The target is a RimI-like enzyme from Ectothiorhodospiraceae, annotated as a ribosomal protein S18 acetylase; the sequence may cover just one domain. The binding site combines helices, strands and loops, and the binder is a 65-residue miniprotein.

Target sequence: MRQGTSDDYFDWRPATTDDIPVVRRVAAETWWQCYRGMISDGQIRYMLDWMYAPELLRRELQGLVNWLLLVRRVDRAVAGFAAWAPHDGAAARLHKLYVHPDHQRRGGAMLLLEAVTRQVTHAGHSALTLTVNRSNDEALAFYRRAGFVCQGQQCKEIGGGFVMDDYVMALSLEQAAGPATDRKSG

Starting binder: MKISFTYEGYSDFSASYDEDKNLLTVKLNGKTISLKFKKGVSLDAVKKLVQNLFDFYLYQKKLEE

Backbone model:
Amino acid sequence: MRQGTSDDYFDWRPATTDDIPVVRRVAAETWWQCYRGMISDGQIRYMLDWMYAPELLRRELQGLVNWLLLVRRVDRAVAGFAAWAPHDGAAARLHKLYVHPDHQRRGGAMLLLEAVTRQVTHAGHSALTLTVNRSNDEALAFYRRAGFVCQGQQCKEIGGGFVMDDYVMALSLEQAAGPATDRKSG
Amino acid sequence: MKISFTYEGYSDFSASYDEDKNLLTVKLNGKTISLKFKKGVSLDAVKKLVQNLFDFYLYQKKLEE
């Protein structure tokens, strides 16, 4: 039975400032795996030091950015992370959803996304949005299975040479809190 | 050939990839970053890096609020 198999291997928890070193380690391992040989080693180090600076992560964790860690049940090792923040009034935006390559294909990404969705719903947001490159068929399929839909026929077309086409995808959420929830009768 | 990356509603983020020079230039929140890609790197790899930088820009923008 495939139902609940990700729950057998993974759990999740909110990140705290104590988790900054492990977030930086997972990010570094992912960046080196993805970009080694494409840009210089010095550029990779610069980007990691800038994007995942401990002070920056501390400010994010103390502010509006919500980080979740995917952990292995067997040893509580961090296997991935997700991040979301309020975006545009009633909506929230998924900014990151990563599972370390060594831990992929075991349902961890879906477990993280479901956890994000619950947090976003609990916070009172009406939608969870994200942007994904149109050429990323695996990500598009993943988010469609999770119930996300493209927000338009063509998410963006802009002149001036070539323009990267991104899809804005959204998951509509029912309000989880408060007595004044808008539910359809039915 | 140059390829522009823009996101509607985010005028303080832009990126441009010069395929002839294999050079990605990104402007975000007044900072300019240049990344030199090795020859033969696919445009898809460049696009993924731009997406990662846009996600990072969104975090920085939220911190400024």
């Amino acid at each position: 039975m495939r139902q609940g198999t990700s729950d057998d291997y993974f759990d999740w928890r909110p990140a705290t400032t104590d988790d900054i070193p492990v977030v930086r380690r997972v990010a570094a391992e992912t960046w080196w795996q993805c970009y080694r040989g494409m840009i210089s080693d010095g550029q990779i180090r610069y980007m990691l030091d800038w994007m995942y600076a401990p002070e920056l992560l501390r400010r994010e964790l103390q502010g509006l950015v919500n980080w979740l860690l995917l952990v292995r049940r067997v040893d509580r090792a961090v296997a991935g992370f997700a991040a979301w923040a309020p975006h545009d009034g009633a909506a929230a935006r998924l900014h990151k959803l990563y599972v370390h390559p060594d831990h992929q294909r075991r349902g961890g990404a879906m477990l993280l996304l479901e956890a994000v969705t619950r947090q976003v719903t609990h916070a009172g947001h009406s939608a969870l949005t994200l942007t994904v490159n149109r050429s990323n068929d695996e990500a598009l399929a993943f988010y469609r299975r999770a119930g996300f839909v493209c927000q338009g026929q063509q998410c963006k077309e802009i002149g001036g040479g070539f323009v990267m086409d991104d899809y804005v995808m959204a998951l509509s959420l029912e309000q989880a809190a408060g007595p004044a929830t808008d539910r359809k009768s039915g | 050939m140059k390829i522009s990356f823009t996101y509607e509603g985010y005028s303080d983020f832009s990126a441009s990839y010069d395929e002839d020079k294999n050079l990605l230039t990104v402007k975000l929140n007044g900072k300019t970053i240049s990344l030199k890609f090795k020859k033969g790197v696919s445009l898809d790899a460049v696009k993924k890096l731009v997406q990662n930088l846009f996600d990072f820009y969104l975090y920085q923008k939220k911190l400024e609020e």

All structures and binding effects here are computed estimates that experiments would have to confirm. Each mutant is built on the best design so far, the incumbent, and compared with it. Changed residues are the binder's, and the residues they touch are the target's.

The first mutant changes lysine 48 to phenylalanine and phenylalanine 54 to leucine, helix residues that graze target Tyr35 and Arg93, respectively. Predicted binding is weaker. Phe48 packs against Tyr35 and Leu54 against Thr131, but binder Phe5 and Tyr7 lose contacts with Met164 and Asp166, which may outweigh those gains.

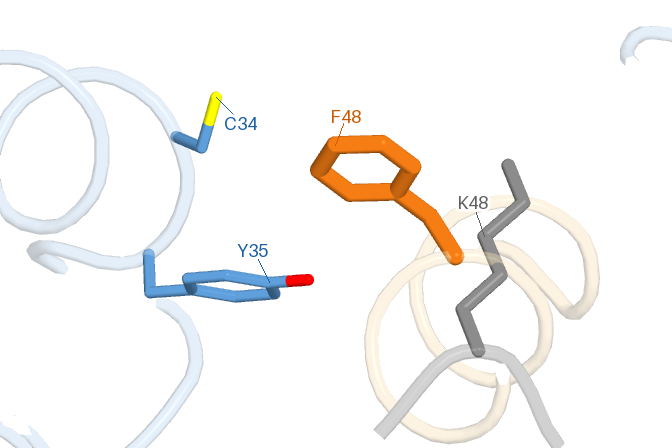
Lysine 48 to phenylalanine near target Cys34 and Tyr35, with the old side chain gray, the new one orange and target residues blue. Dashes in these pictures mark polar contacts in a single prediction; the discussion ignores those that don't recur across predictions.

Next come leucine 35 to glutamine and lysine 47 to glutamine. The strand leucine rests on target Gln43 and Met47, the helix lysine on Asn133 and Met164. The pair is predicted to be severely damaging. No reliable bound arrangement emerges; putting a polar amide against Met47 is one plausible cause.

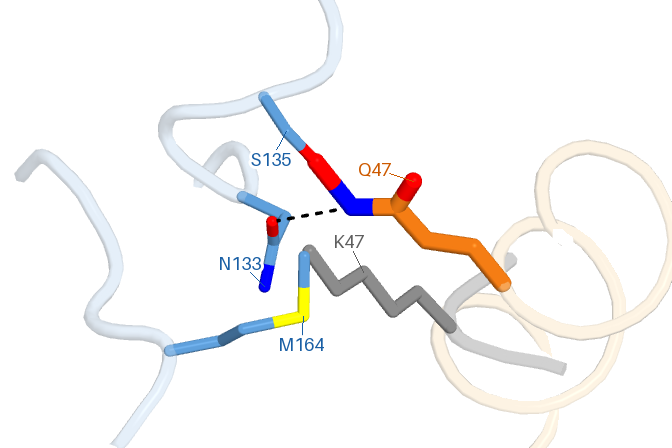
Lysine 47 to glutamine near target Asn133, Ser135 and Met164.

Glutamine 51 to leucine is paired with asparagine 52 to glutamate. The glutamine skims target Thr131 and Asp166, while the asparagine hydrogen-bonds to Tyr98 in the starting model. This mutant is expected to enhance affinity and becomes the incumbent. Leu51 packs on Thr131 and Val132, and Glu52 hydrogen-bonds to Trp31 and Tyr35. Either the nonpolar packing or the carboxylate's bonds could be responsible.

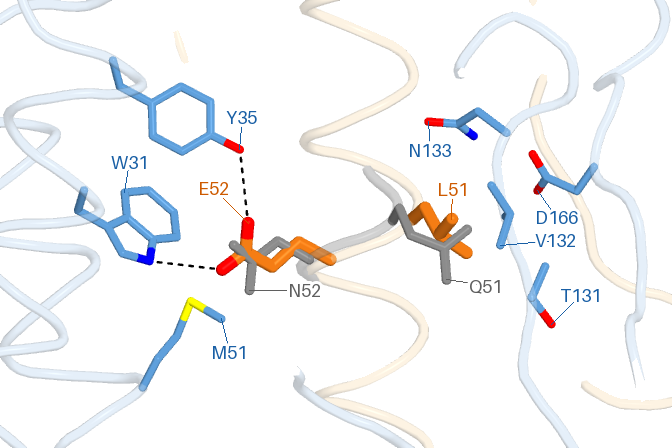
Glutamine 51 to leucine and asparagine 52 to glutamate among target Trp31, Tyr35, Thr131 and Val132.

Leucine 51 to tyrosine and leucine 63 to glutamine replace contacts with target Thr131 and Val132, and with Arg59 and Glu60. The combination is computed to be unfavorable. Tyr51 bonds to the Thr131 backbone but leaves Val132, and Gln63 keeps only Glu60. The hydrogen bond may not repay the lost packing.

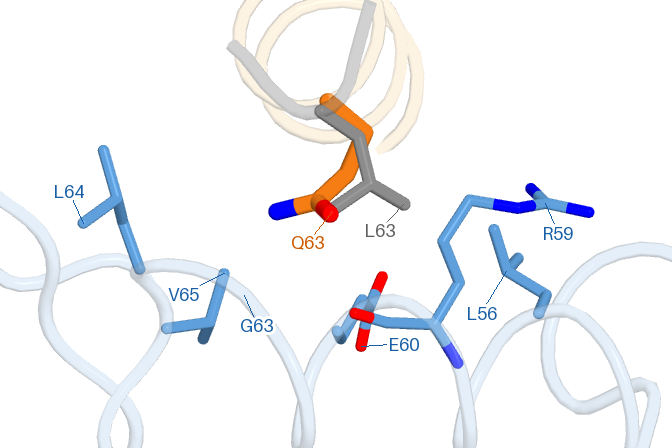
Leucine 63 to glutamine near target Arg59 and Glu60.

Another mutant combines phenylalanine 37 to glutamine with leucine 58 to valine. The strand phenylalanine covers target Met38 and Ile39; the helix leucine meets His87, Arg93 and His95. Predicted binding is much weaker. Gln37 retains only Met38 and Val58 only His95, suggesting that one or both sites need more hydrophobic bulk.

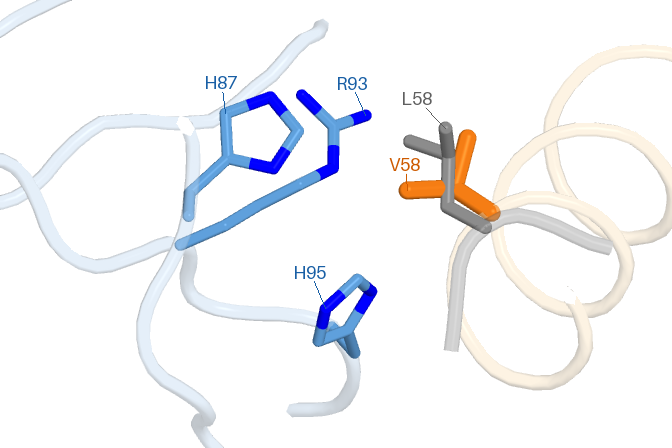
Leucine 58 to valine near target His87, Arg93 and His95.

Glutamate 8 to aspartate alters a loop residue salt-bridged to target Lys156, and lysine 36 to isoleucine alters one whose backbone bonds to Gln43. Both are predicted to be tolerated, with no clear gain, so the incumbent stays. The new residues make only glancing contact, implying that neither original interaction is essential.

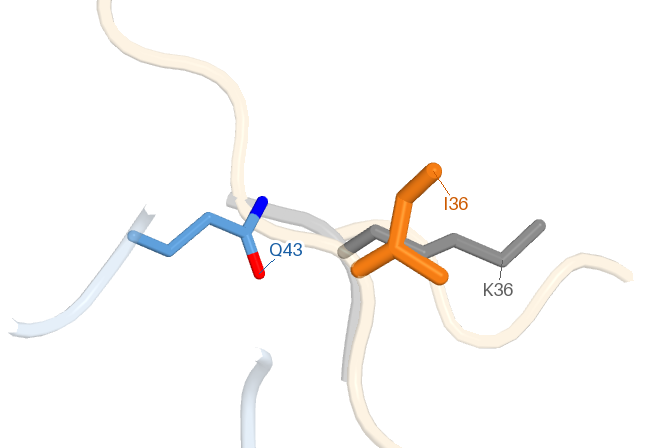
Lysine 36 to isoleucine beside target Gln43.

Lysine 38 to tyrosine comes with aspartate 55 to glutamate. The loop lysine lies on target Gly37 and Met38, bonding backbone to backbone with the latter, and the aspartate pairs with Arg93. Together the changes are predicted to boost binding, and both are kept. Tyr38 preserves the backbone bond and extends over Ile39 and Ser40, while Glu55 holds Arg93 and bonds to His95. Broader coverage or longer reach could explain the gain.

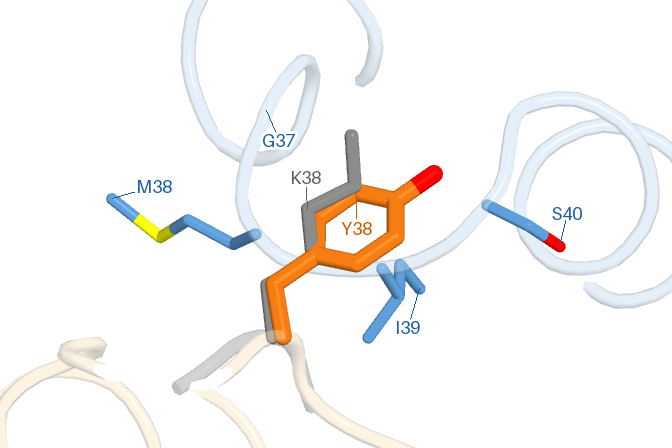
Lysine 38 to tyrosine along target Gly37, Met38, Ile39 and Ser40.

The next changes are lysine 2 to leucine, at a residue brushing target Gly159 and Gly160, and leucine 51 to histidine, against Thr131 and Val132. They are expected to reduce affinity. Leu2 remains peripheral, while His51, like tyrosine earlier, trades Val132 for a bond to the Thr131 backbone. This spot seems to prefer an aliphatic side chain to a polar ring.

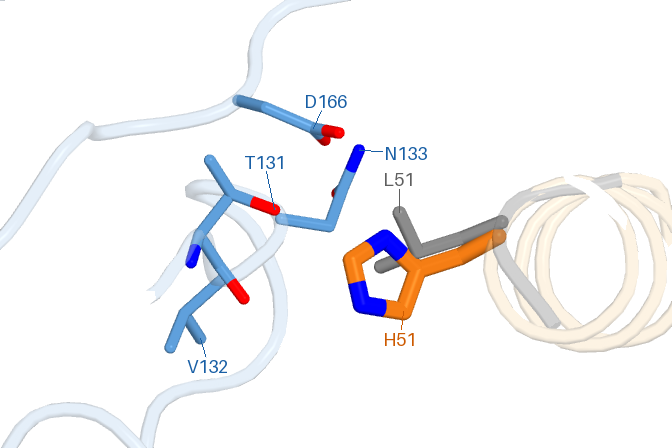
Leucine 51 to histidine near target Thr131 and Val132.

One mutant joins leucine 35 to alanine, lysine 47 to serine, leucine 49 to glutamate and phenylalanine 54 to lysine. The original residues touch, in order, target Gln43 and Met47; Met164; Trp31 and Tyr35; and, faintly, Arg93. The set is computed to be highly unfavorable. The binder has no dependable placement, perhaps because three hydrophobic side chains become small or charged at once.

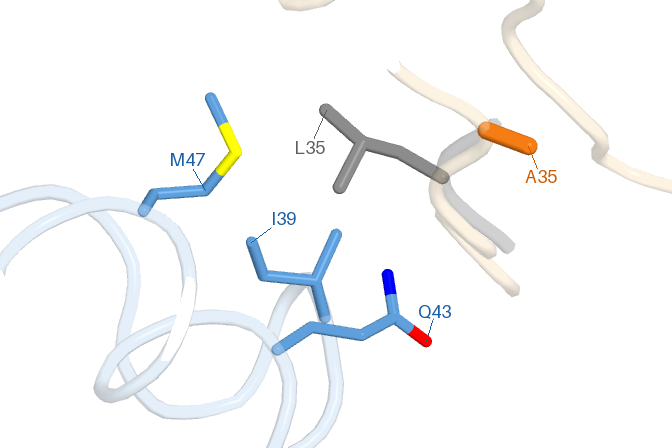
Leucine 35 to alanine near target Ile39, Gln43 and Met47, with the mutant overlaid on the earlier design's pose.

Along the helix, the next mutant changes leucine 49 to methionine, leucine 53 to methionine, tyrosine 59 to isoleucine and lysine 62 to leucine. The leucines contact target Trp31 and Tyr35, and Met47 and Met51, respectively. The tyrosine meets Glu60, His95 and Lys96, and the lysine just reaches Leu64, Pro86 and His87. Predicted binding is stronger, and all four enter the incumbent. Met49 keeps both aromatic partners and adds a backbone bond to Tyr35, Met53 exchanges Met51 for Trp50, Ile59 gives up Lys96, and Leu62 settles on Leu64. Better nonpolar fit is a likely reason, though no single change can be credited.

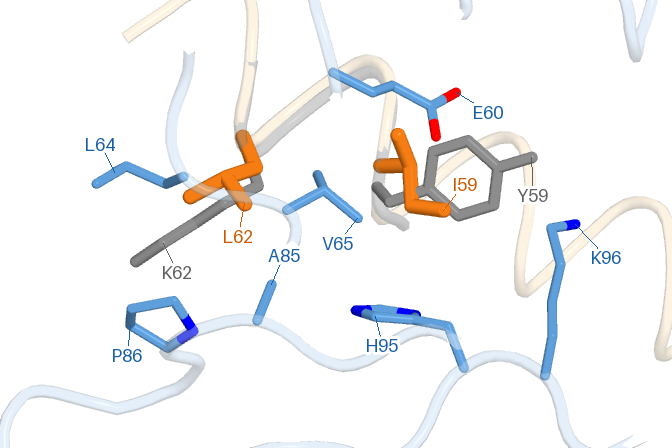
Tyrosine 59 to isoleucine and lysine 62 to leucine near target Glu60, Leu64, His95 and Lys96.

Glutamate 55 to serine, glutamine 60 to methionine, leucine 62 to glutamate and leucine 63 to arginine follow together. The old residues respectively bond to target Arg93 and His95, graze Leu56, pack on Leu64, and rest on Arg59 and Glu60. The mutant is predicted to diminish binding. Glu62 bonds to His87 and His95 but abandons Leu64, and Ser55 and Met60 touch little. Arg63 sits near the like-charged Arg59, so repulsion may contribute.

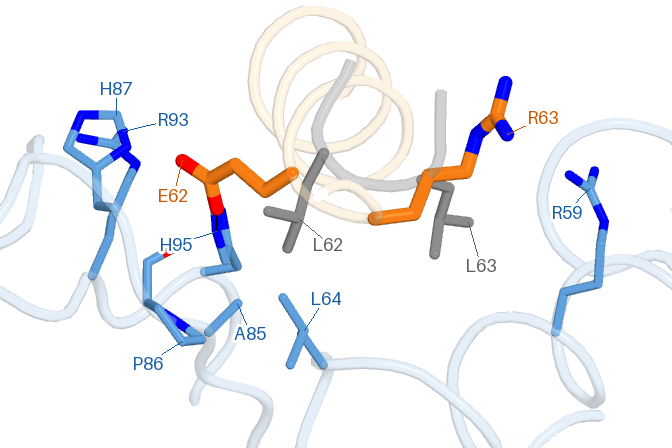
Leucine 62 to glutamate and leucine 63 to arginine near target Arg59, Leu64, His87 and His95.

Tyrosine 38 to phenylalanine and phenylalanine 54 to aspartate affect residues lying on target Gly37 through Ile39 and on Gln154. This pair is computed to be unfavorable. Phe38 keeps the loop contacts, whereas Asp54 finds no stable partner, making the lost ring at 54 the likelier cause.

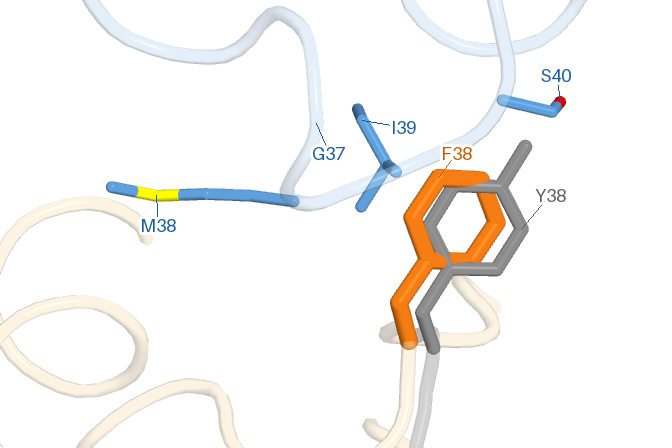
Tyrosine 38 to phenylalanine along target Gly37 through Ser40.

A further mutant carries leucine 35 to asparagine, methionine 49 to phenylalanine, glutamate 55 to aspartate and isoleucine 59 to serine. Their respective target partners are Gln43 and Met47, Trp31 and Tyr35, Arg93 and His95, and Glu60 and His95. Affinity is expected to fall. Phe49 broadens its packing and Asp55 keeps the salt bridge, but Asn35 and Ser59 lose Met47 and His95 while bonding to Gln43 and Glu60. Again, hydrogen bonds seem a poor substitute for packing.

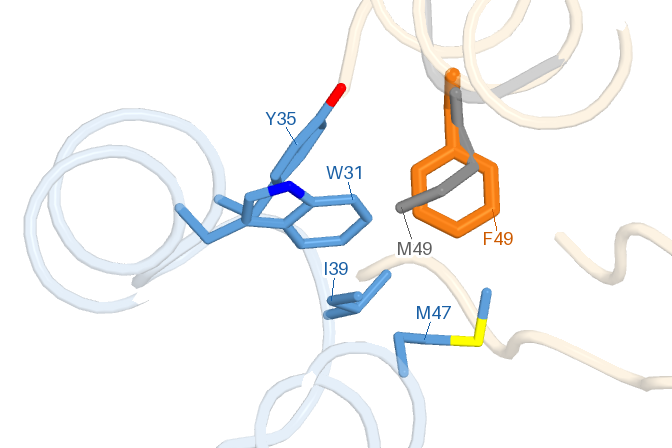
Methionine 49 to phenylalanine among target Trp31, Tyr35, Ile39 and Met47.

Lysine 47 to asparagine and phenylalanine 56 to tyrosine involve residues packed on target Met164 and on Trp50, Met51 and Leu56. Predicted binding is essentially unchanged, and neither is adopted. Both preserve their packing, adding bonds to Asn133 and Trp50, respectively. Position 47 apparently needs no charge, which casts more suspicion on position 35 in the earlier mutants that changed both.

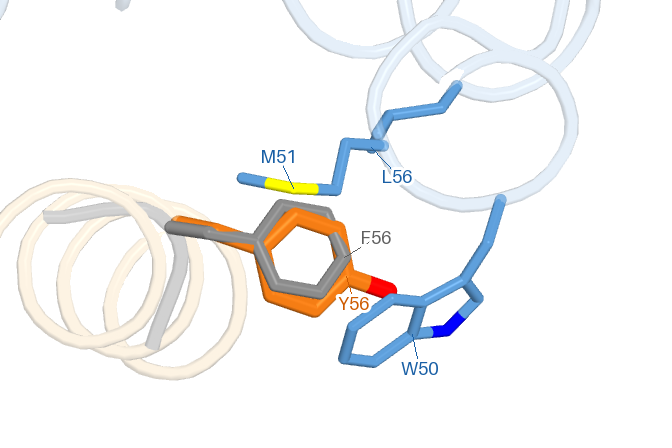
Phenylalanine 56 to tyrosine against target Trp50, Met51 and Leu56.

Leucine 43 to methionine changes a residue scarcely touching target Met164, while glutamate 55 to methionine changes the partner of Arg93 and His95. The effect is computed to be neutral, leaving the incumbent in place. Neither methionine makes firm contact. The Arg93 salt bridge may be dispensable, or a new one between binder Lys47 and target Asp165 may compensate.

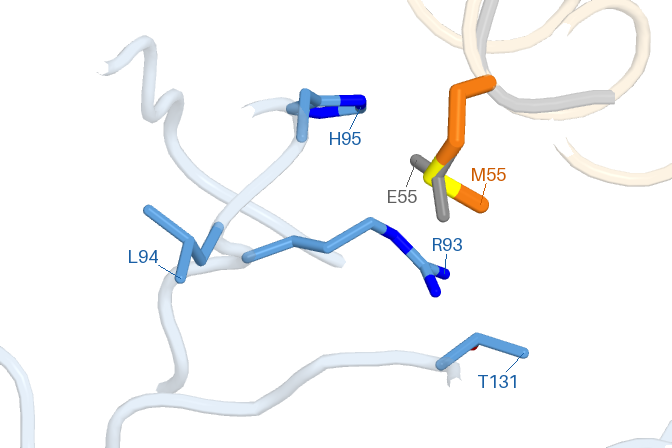
Glutamate 55 to methionine near target Arg93, Leu94, His95 and Thr131.

Phenylalanine 54 to tyrosine accompanies phenylalanine 56 to methionine; the rings contact target Gln154 and the patch of Trp50, Met51 and Leu56. These changes are predicted to be tolerated without benefit and are set aside. Tyr54 only skims the target, but Met56 covers the whole patch, which seems not to require a ring.

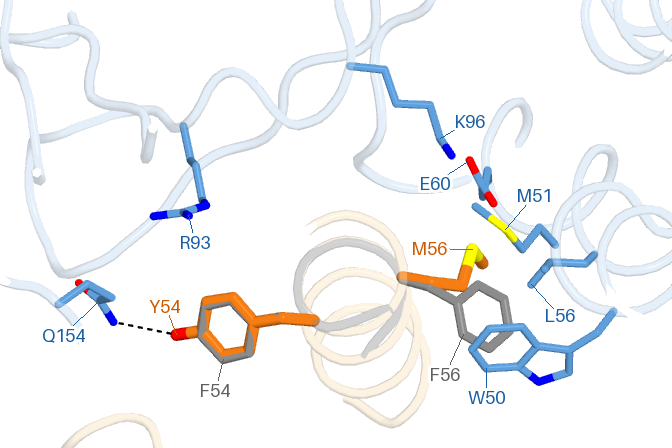
Phenylalanine 54 to tyrosine and phenylalanine 56 to methionine near target Trp50, Met51, Leu56 and Gln154.

Alanine 45 to valine, against target Met38, is combined with phenylalanine 56 to valine, against Trp50, Met51 and Leu56. Expected affinity stays about level, so the incumbent stands. Val45 gains Tyr35 while Val56 loses Leu56, and the two effects may cancel.

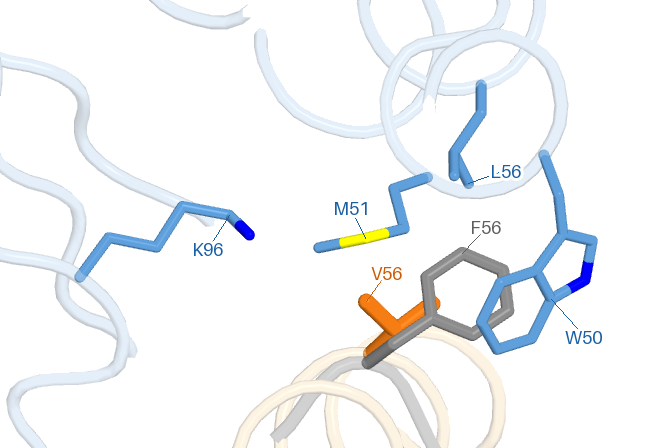
Phenylalanine 56 to valine near target Trp50, Met51 and Leu56.

Tyrosine 10 to arginine, serine 34 to asparagine, phenylalanine 37 to tryptophan and leucine 63 to alanine come together. The tyrosine grazes target His87 and Gln154, and the serine Gln43; the phenylalanine covers Met38 and Ile39, and the leucine Arg59 and Glu60. Predicted binding hardly moves, and none is retained. Arg10 and Asn34 stay marginal, while Trp37 adds Tyr35, possibly offsetting the packing that Ala63 loses.

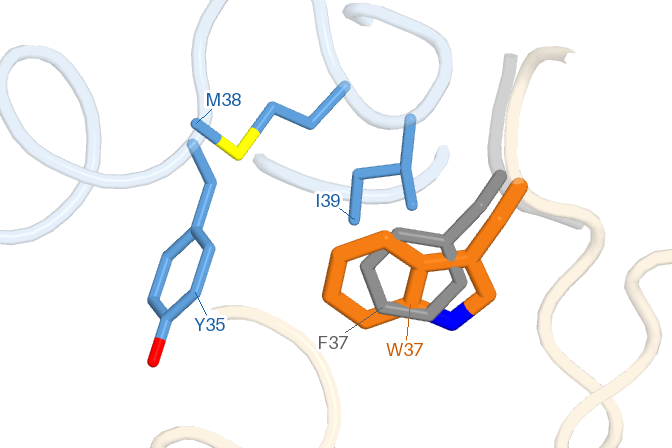
Phenylalanine 37 to tryptophan near target Tyr35, Met38 and Ile39.

The best design overall carries Tyr38, Met49, Leu51, Glu52, Met53, Glu55, Ile59 and Leu62. Its interface is modelled with confidence, and its predicted binding is far stronger than that of the starting binder.

Final binder: MKISFTYEGYSDFSASYDEDKNLLTVKLNGKTISLKFYKGVSLDAVKKMVLEMFEFYLIQKLLEE

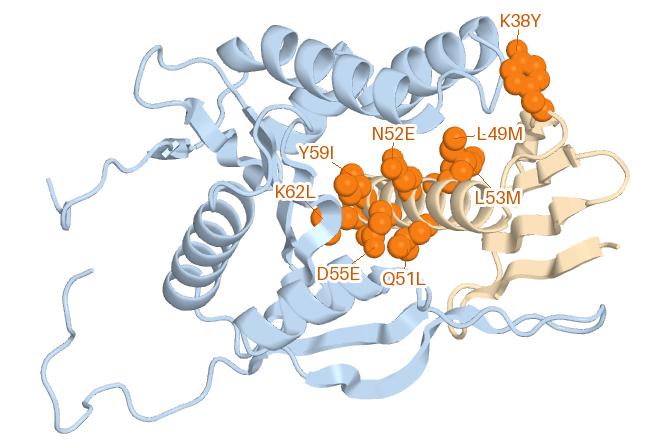
The whole final complex, with the target pale blue, the binder pale orange and side chains that differ from the start as orange spheres.

The predictions favor broad hydrophobic coverage of this target, although every mutant combines changes and individual preferences remain inferences. On the binder's strand and adjoining loop, they favor leucine at 35 against target Met47, and aromatics at 37 and 38 over Met38 and Ile39. On the helix, they favor leucine at 51 against Thr131 and Val132, methionines at 49 and 53 against Trp31, Tyr35, Met47 and Trp50, an aromatic at 54, and aliphatic residues at 58, 59 and 62 around His95 and Leu64. Position 56 accepts varied, largely nonpolar side chains. Glutamates at 52 and 55 arrive in favorable mutants, though the charge at 55 appears replaceable. Binder Met1, Ile3, Phe5 and Tyr7, never varied, cover target Gln154, Cys155, Phe162 and Met164.

The predictions argue against small or polar residues at 35, glutamine at 37, polar rings at 51, charges at 49 or 54, and a positive charge at 63 facing target Arg59. In these models, a new hydrogen bond rarely appears to make up for lost nonpolar packing.